# Residue preferences at the Asp4–Tyr44 face of a MerR-type domain

## The target surface and the starting pose

The binder covered a compact face of the target built from three kinds of surface. An N-terminal loop, His3 to Ser9, carried the acidic residues Asp4 and Asp6 beside the apolar Ile5 and Leu7. Helical residues around Gly11, Arg12 and Val21 supplied a positive charge and some greasy surface. A strand region contributed Gln37, Leu39, Val42 and Tyr44, with Asn40 and Gly41 in the turn between. The target was an HTH merR-type domain-containing protein from *Rhodopirellula bahusiensis*, and the sequence used may be one domain of it. Proteins with this fold are typically DNA-binding transcriptional regulators.

Target sequence: MPHDIDLTSVGRIAGQFQTPVTRLMSIIEQLNIVPQQRLNGVGYYHPNDVERIAAVLRERSGNTIPTMDRQGIQ

The binder was a helical minibinder of 88 residues.

Starting binder sequence: MLEEWRRKFRENREEFLRLVREELRKIRSLGLRLTRKALVEVNTYVLGQYYLSKNYGISKPEEVAEFLRRNPEIYKFLEEFVKELMNQ

Structures and outcomes alike were computed, not measured: each verdict on binding reflects how favorably a structure prediction model judged the interface. Whether any of these designs really binds is unknown. Each variant was built on the parent sequence, meaning the best design reached by that point.

## The Asn40 turn and the Asp4 loop

The first replacement was Glu23 to Val, in helix 1 of the binder. Glu23 had hydrogen-bonded to target Asn40. For this entry, the binder against the target was predicted to show a regression from the parent sequence, which was kept. Val23 made no lasting contact with the target. The likely reason is that valine's hydrocarbon side chain cannot replace a hydrogen bond to the polar Asn40.

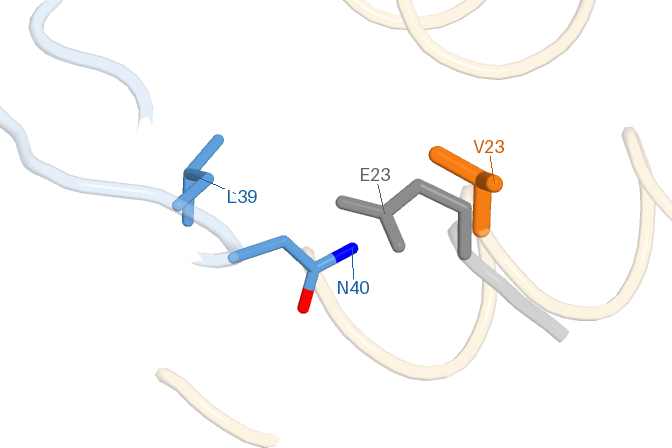
Close-up of Glu23 to Val near target Leu39 and Asn40, with the old side chain in gray, the new one in orange and the target's residues in blue. Throughout, dashed lines are the polar contacts of just the one model drawn; the text goes by what most predictions agree on, which may be fewer bonds.

The next replacement, Arg33 to Lys, lay in the binder's loop between helices 1 and 2. Arg33 had formed a salt bridge with target Asp4 and a backbone-to-backbone hydrogen bond with target Ile5. Introducing lysine was predicted to leave binding steady, and the parent sequence was retained. The salt bridge disappeared, as did the contact between binder Ala38 and target Asp6, but the backbone hydrogen bond remained. Since that bond does not depend on the side chain, its survival may explain the tolerance.

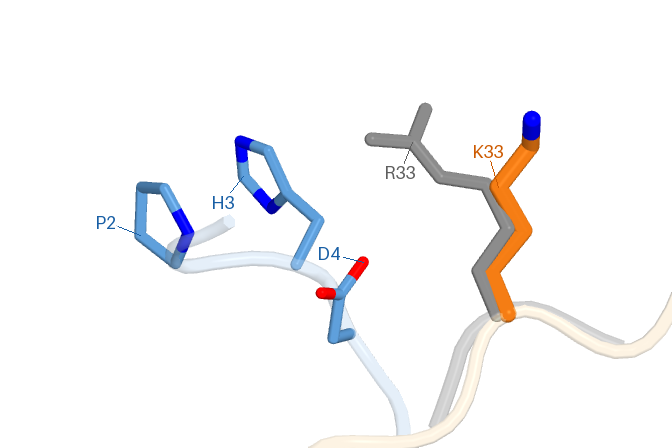
Close-up of Arg33 to Lys, with target Pro2, His3 and Asp4.

Pro61 to Met altered helix 3 of the binder, where Pro61 had rested against target Gly41. With methionine in place, predicted binding was weaker than for the parent sequence, which stayed unchanged. Met61 still touched Gly41 and also reached target Val42, so the contacts do not account for the loss. Proline's rigidity may matter here, but nothing in the model demonstrates it.

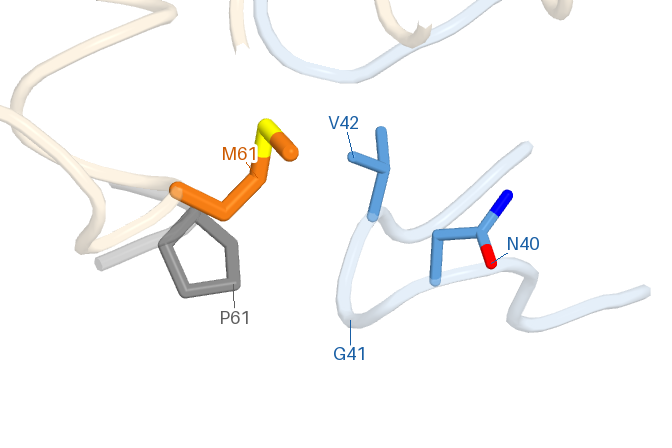
Close-up of Pro61 to Met, with target Asn40, Gly41 and Val42.

## The second helix over Asp6, Ser9 and Arg12

Lys37 to Arg was a replacement in helix 2 of the binder. Lys37 had only grazed target Asp6. When assessed, the arginine variant was predicted to outperform the parent sequence, and Arg37 was carried forward. It formed a salt bridge with Asp6, and its side chain hydrogen-bonded to the backbone of target Leu7 and to target Thr8, while binder Ala38 lost its contact with Asp6. Arginine can spread several hydrogen bonds across its charged group, which plausibly suited this acidic, polar stretch of loop.

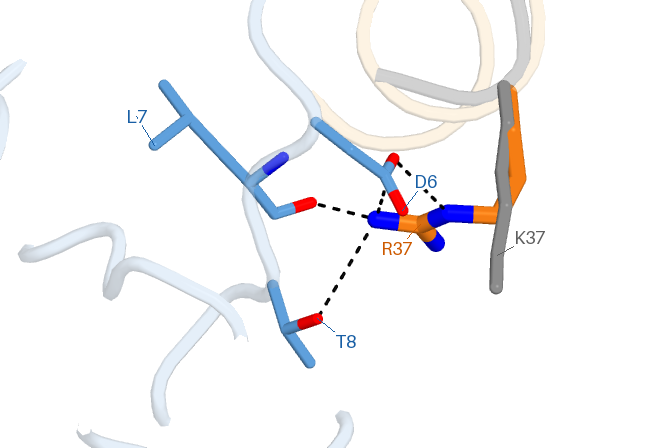
Close-up of Lys37 to Arg, with target Asp6, Leu7 and Thr8.

One turn further along helix 2, Glu41 to Asp shortened an acidic side chain. Glu41 had hydrogen-bonded to target Ser9 and to its backbone, and had contacted target Arg12 through both packing and a salt bridge. Carrying aspartate, the binder was predicted to bind better than the parent sequence, so Asp41 joined Arg37. The Ser9 hydrogen bonds and the packing were kept, but the salt bridge was not. Elsewhere, binder Leu34 lost Ile5, Arg69 lost Gly15, and Tyr75 lost its hydrogen bond to Ser9. The listed contacts therefore do not explain the gain.

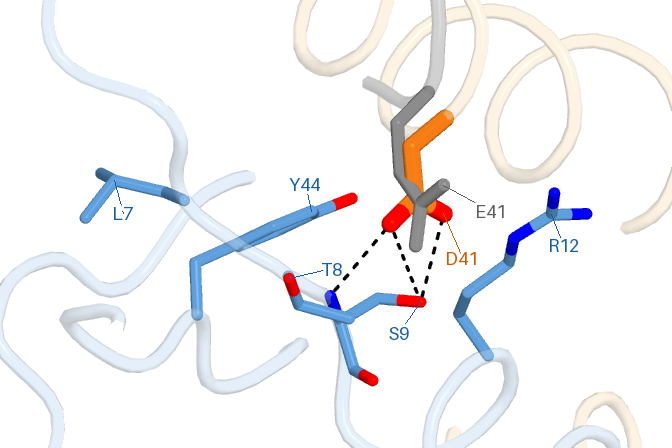
Close-up of Glu41 to Asp, with target Leu7, Thr8, Ser9, Arg12 and Tyr44.

Position 37 was then revisited with Arg37 to Met. In the parent sequence, Arg37 held the salt bridge with Asp6 and the hydrogen bonds to Leu7 and Thr8, but also sat close to the like charge of target Arg12. What methionine did to binding, relative to the parent sequence, was predicted to be essentially nothing; Arg37 was kept. Met37 had no lasting target contact, though binder Leu34 regained Ile5 and binder Arg69 picked up target Gln18. Relief from the neighboring positive charge may have offset the lost polar contacts. The result cautions against treating those contacts as indispensable.

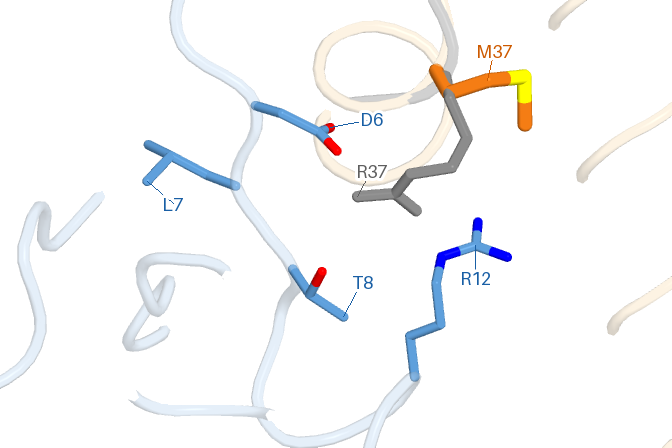
Close-up of Arg37 to Met, with target Asp6, Leu7, Thr8 and Arg12.

## From the Asp6 loop to the apolar patch

Thr35 to Met returned to the binder's loop. Thr35 had touched target Asp4 and Asp6, hydrogen-bonded to Asp6, and shared a backbone-to-backbone hydrogen bond with target Ile5. This entry, binder against target, was predicted to be a severe regression from the parent sequence, which was retained. The model could not place the variant with confidence, so no new contacts can be read. Methionine cannot supply the side-chain hydrogen bond to Asp6, and this may be part of the cause.

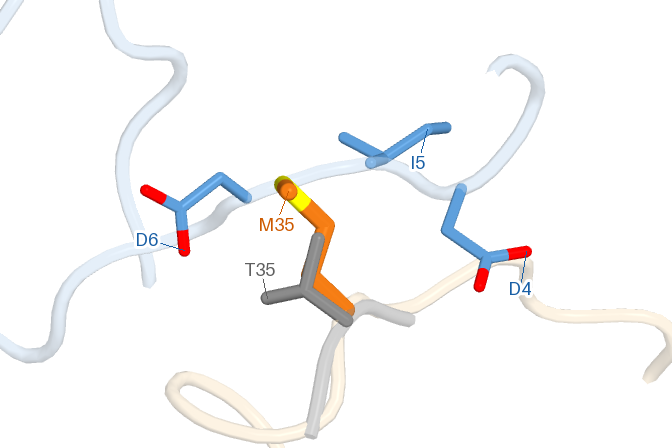
Close-up of Thr35 to Met, the variant laid onto the earlier design's pose, with target Asp4, Ile5 and Asp6.

In helix 3 of the binder, Ala65 to Val enlarged a small apolar side chain that had made only slight contact with target Gly11 and Val21. Introducing valine was predicted to give tighter binding, and Val65 entered the parent sequence alongside Arg37 and Asp41. It packed against Gly11, Val21 and target Val42. Binder Arg37 and Ala38 also gained contacts, with Arg12 and Asp6 respectively, while Tyr45 lost Val42 and Tyr75 lost a hydrogen bond to the backbone of Arg12. The added hydrocarbon surface probably filled space beside the target's valines.

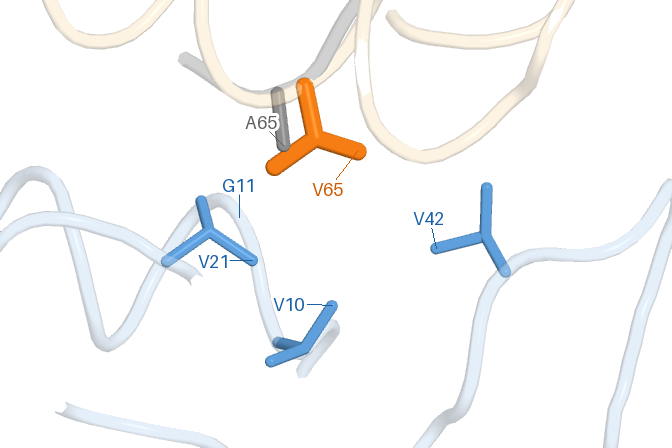
Close-up of Ala65 to Val, with target Val10, Gly11, Val21 and Val42.

Ala38 to Trp placed the bulkiest natural side chain in helix 2, where Ala38 had fitted against target Asp6 and Leu7. With tryptophan in place, predicted binding was far weaker than for the parent sequence, which was left as it was. Trp38 contacted Leu7, Gln37 and Tyr44, and binder Asp41 gained a salt bridge with Arg12. However, the backbone hydrogen bonds from binder Arg33 and Thr35 to Ile5 were both lost. The large ring system probably pushed the neighboring loop out of place.

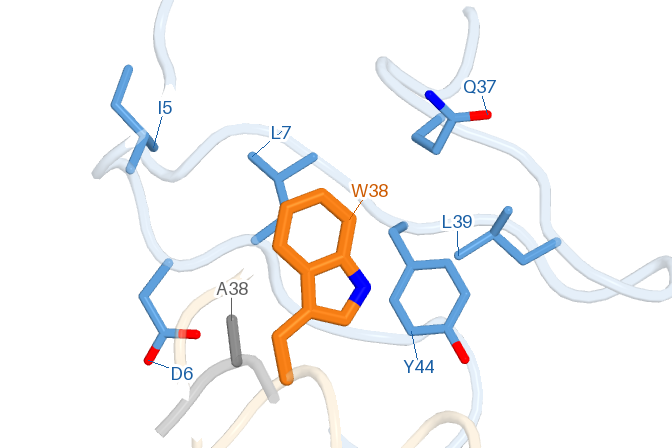
Close-up of Ala38 to Trp, with target Ile5, Asp6, Leu7, Gln37, Leu39 and Tyr44.

## The outer helices

Leu30 to Glu exchanged an apolar residue for a charged one near the end of helix 1. Leu30 had made marginal contact with target Gln37 and Leu39. When assessed, the variant was predicted to perform like the parent sequence, which did not change. Glu30 kept only a faint contact with Leu39. A side chain so lightly engaged probably had little to lose.

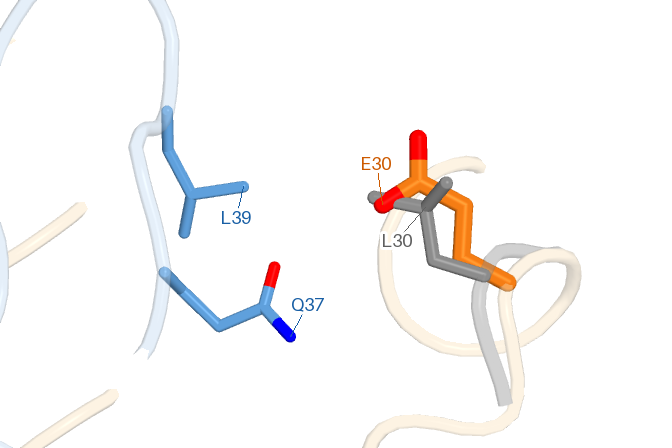
Close-up of Leu30 to Glu, with target Gln37 and Leu39.

Glu79 to Pro fell in helix 4 of the binder, where Glu79 had formed a salt bridge with target Arg12. Carrying proline, the binder was predicted to bind far worse than the parent sequence, and Glu79 was kept. No reliable placement emerged, so the new contacts are unknown. Proline commonly disrupts helices, which is a likely cause, but the replacement also removed a charge and the two effects cannot be separated.

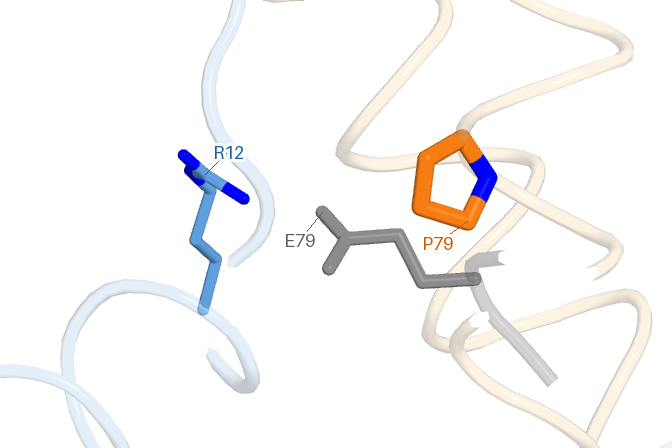
Close-up of Glu79 to Pro, the variant laid onto the earlier design's pose, with target Arg12.

## Leu7, Ser9 and the edge of Arg12

Leu34 to Tyr changed the binder's loop where Leu34 lay against target Leu7. What tyrosine did to binding, relative to the parent sequence, was predicted to be a large reduction; leucine stayed. Tyr34 touched Ile5, Leu7 and Gln37 and hydrogen-bonded to Gln37. Binder Ile27 also gained Leu39, and Asp41 a salt bridge with Arg12. Against this, Arg37 lost its hydrogen bond to the Leu7 backbone and its packing on Arg12, and Tyr45 lost Gly11. The bulky ring may have displaced its neighbors.

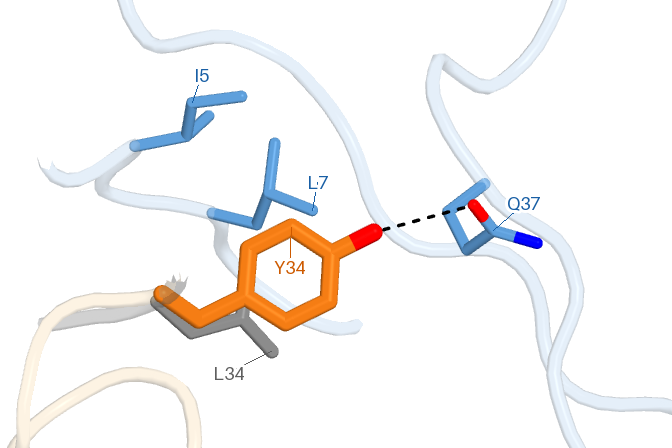
Close-up of Leu34 to Tyr, with target Ile5, Leu7 and Gln37.

Asp41 to Thr tested the acidic position in helix 2 again. Asp41 had hydrogen-bonded to Ser9 and its backbone while packing against Ser9 and Arg12. This entry was predicted to be a marked regression from the parent sequence, and Asp41 was retained. The binder moved to a different pose, Thr41 had no lasting target contact, and Arg37 lost its contacts with Leu7, Thr8 and Arg12. Threonine is polar but uncharged, so the missing negative charge beside Arg12 is a plausible cause.

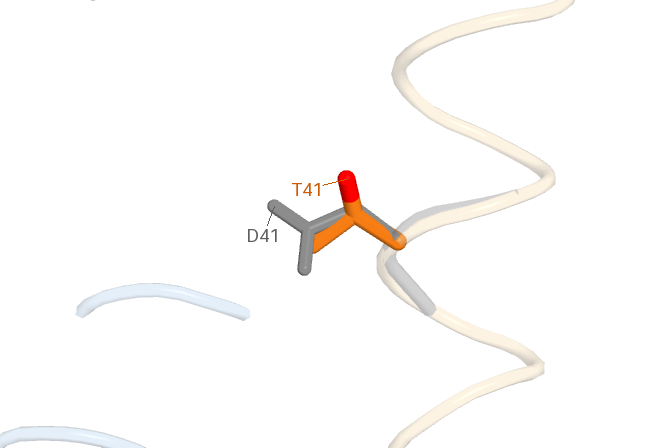
Close-up of Asp41 to Thr, the old binder laid onto the new pose, with no target residue near enough to be drawn.

Tyr75 to Met addressed helix 4. In the parent sequence, Tyr75 retained only a slight contact with Arg12. Introducing methionine was predicted to leave binding steady, and the parent sequence stood. Met75 had no lasting contact, and binder Tyr45 and Glu66 lost their packing against Gly11 and Val21. The small role of Tyr75 in this pose probably explains the tolerance.

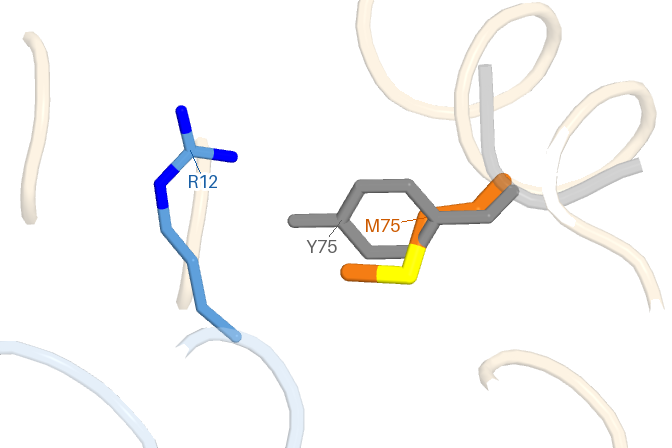
Close-up of Tyr75 to Met, with target Arg12.

## The strand side and the loop again

Leu30 to Ala trimmed the helix 1 residue that had brushed Gln37 and Leu39. With alanine in place, predicted binding was about the same as for the parent sequence, which was unchanged. Ala30 made no lasting contact, again consistent with a peripheral position.

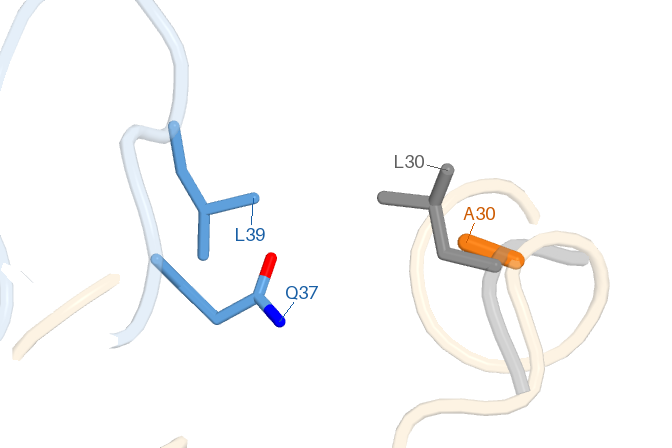
Close-up of Leu30 to Ala, with target Gln37 and Leu39.

Val42 to His introduced a polar ring in helix 2, where Val42 had packed against target Leu39 and Tyr44. When assessed, the variant was predicted to underperform the parent sequence by a wide margin, and valine was kept. His42 still touched both residues and added a hydrogen bond to Tyr44, while Arg37 lost Arg12 and Ala38 lost Asp6. A polar side chain was probably a poor match for the apolar Leu39, despite the extra bond.

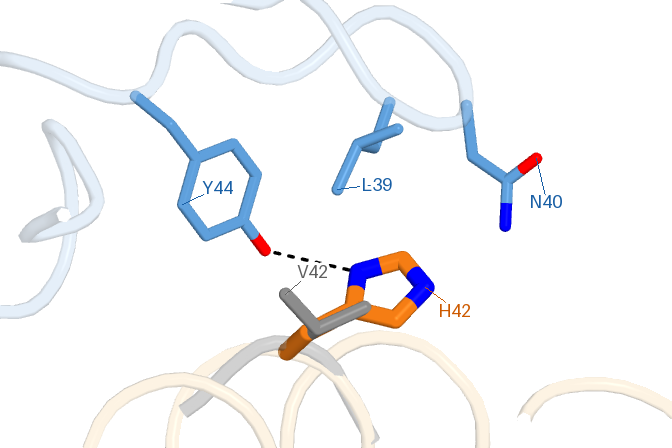
Close-up of Val42 to His, with target Leu39, Asn40 and Tyr44.

Leu34 to Met revisited the loop residue resting on Leu7. Carrying methionine, the binder was predicted to bind like the parent sequence, and Leu34 remained. Met34 preserved the contact with Leu7, as might be expected of another flexible, apolar side chain of similar size.

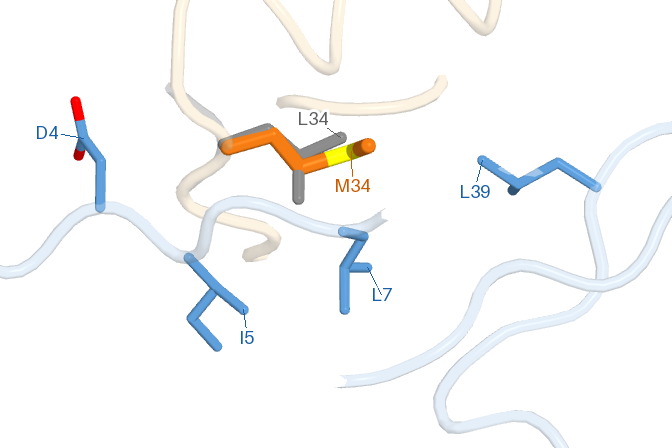
Close-up of Leu34 to Met, with target Asp4, Ile5, Leu7 and Leu39.

Thr35 to Tyr exchanged the threonine that touched Asp4 and Asp6, hydrogen-bonded to Asp6 and paired through its backbone with Ile5. What tyrosine did to binding, relative to the parent sequence, was predicted to be a reduction, and Thr35 was kept. Tyr35 packed against Asp4, Ile5 and Asp6 and kept the backbone bond, but the hydrogen bond to Asp6 was gone. Arg37 lost contacts with Leu7 and Arg12, and Ala38 lost Asp6. As with methionine, the missing Asp6 bond is a plausible contributor.

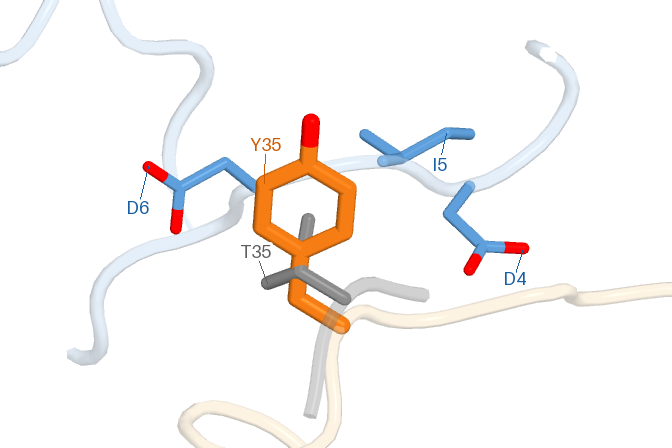
Close-up of Thr35 to Tyr, with target Asp4, Ile5 and Asp6.

## The final design

The best design overall carried Arg37, Asp41 and Val65, and was predicted to bind far better than the starting sequence. Its modelled interface was a confident one.

Final binder sequence: MLEEWRRKFRENREEFLRLVREELRKIRSLGLRLTRRALVDVNTYVLGQYYLSKNYGISKPEEVVEFLRRNPEIYKFLEEFVKELMNQ

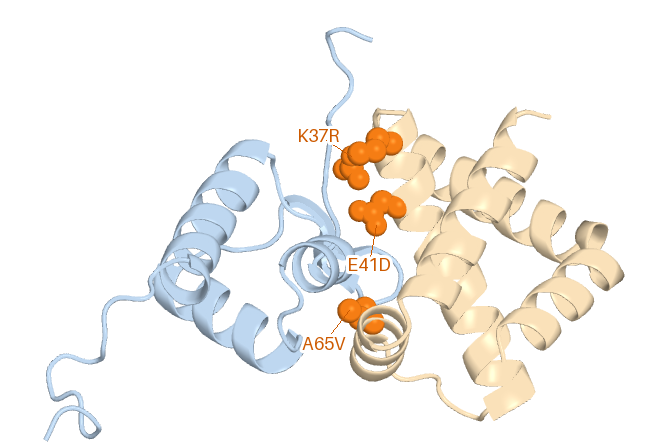
The whole final complex, with the target in pale blue, the binder in pale orange and the side chains that differ from the start shown as orange spheres.

## What this target wants from a binder

The predictions favored a short acidic side chain at binder position 41, facing Ser9 and Arg12: aspartate surpassed glutamate, and threonine fared far worse. At position 35, threonine was preferred to both methionine and tyrosine, consistent with a small side chain that can hydrogen-bond to Asp6. Arginine was favored over lysine at position 37, but methionine later matched arginine, so the value of its polar contacts remains uncertain.

The apolar positions called for a close fit. Valine improved on alanine at position 65, beside Val21 and Val42, and was strongly preferred to histidine at position 42, against Leu39. Leucine and methionine served equally at position 34, over Leu7, whereas tyrosine did not. Alanine at position 38 was far better than tryptophan. Large aromatic side chains are therefore best avoided at positions 34, 35 and 38.

At the edges, the predictions favored glutamate over valine at position 23, near Asn40, and proline over methionine at position 61, for reasons the contacts leave open. Proline should be avoided at position 79, though the need for a charge there was not tested separately. Positions 30 and 75 tolerated the replacements tried, and position 33 accepted lysine in place of arginine. These three offer the most freedom for changes made for other purposes.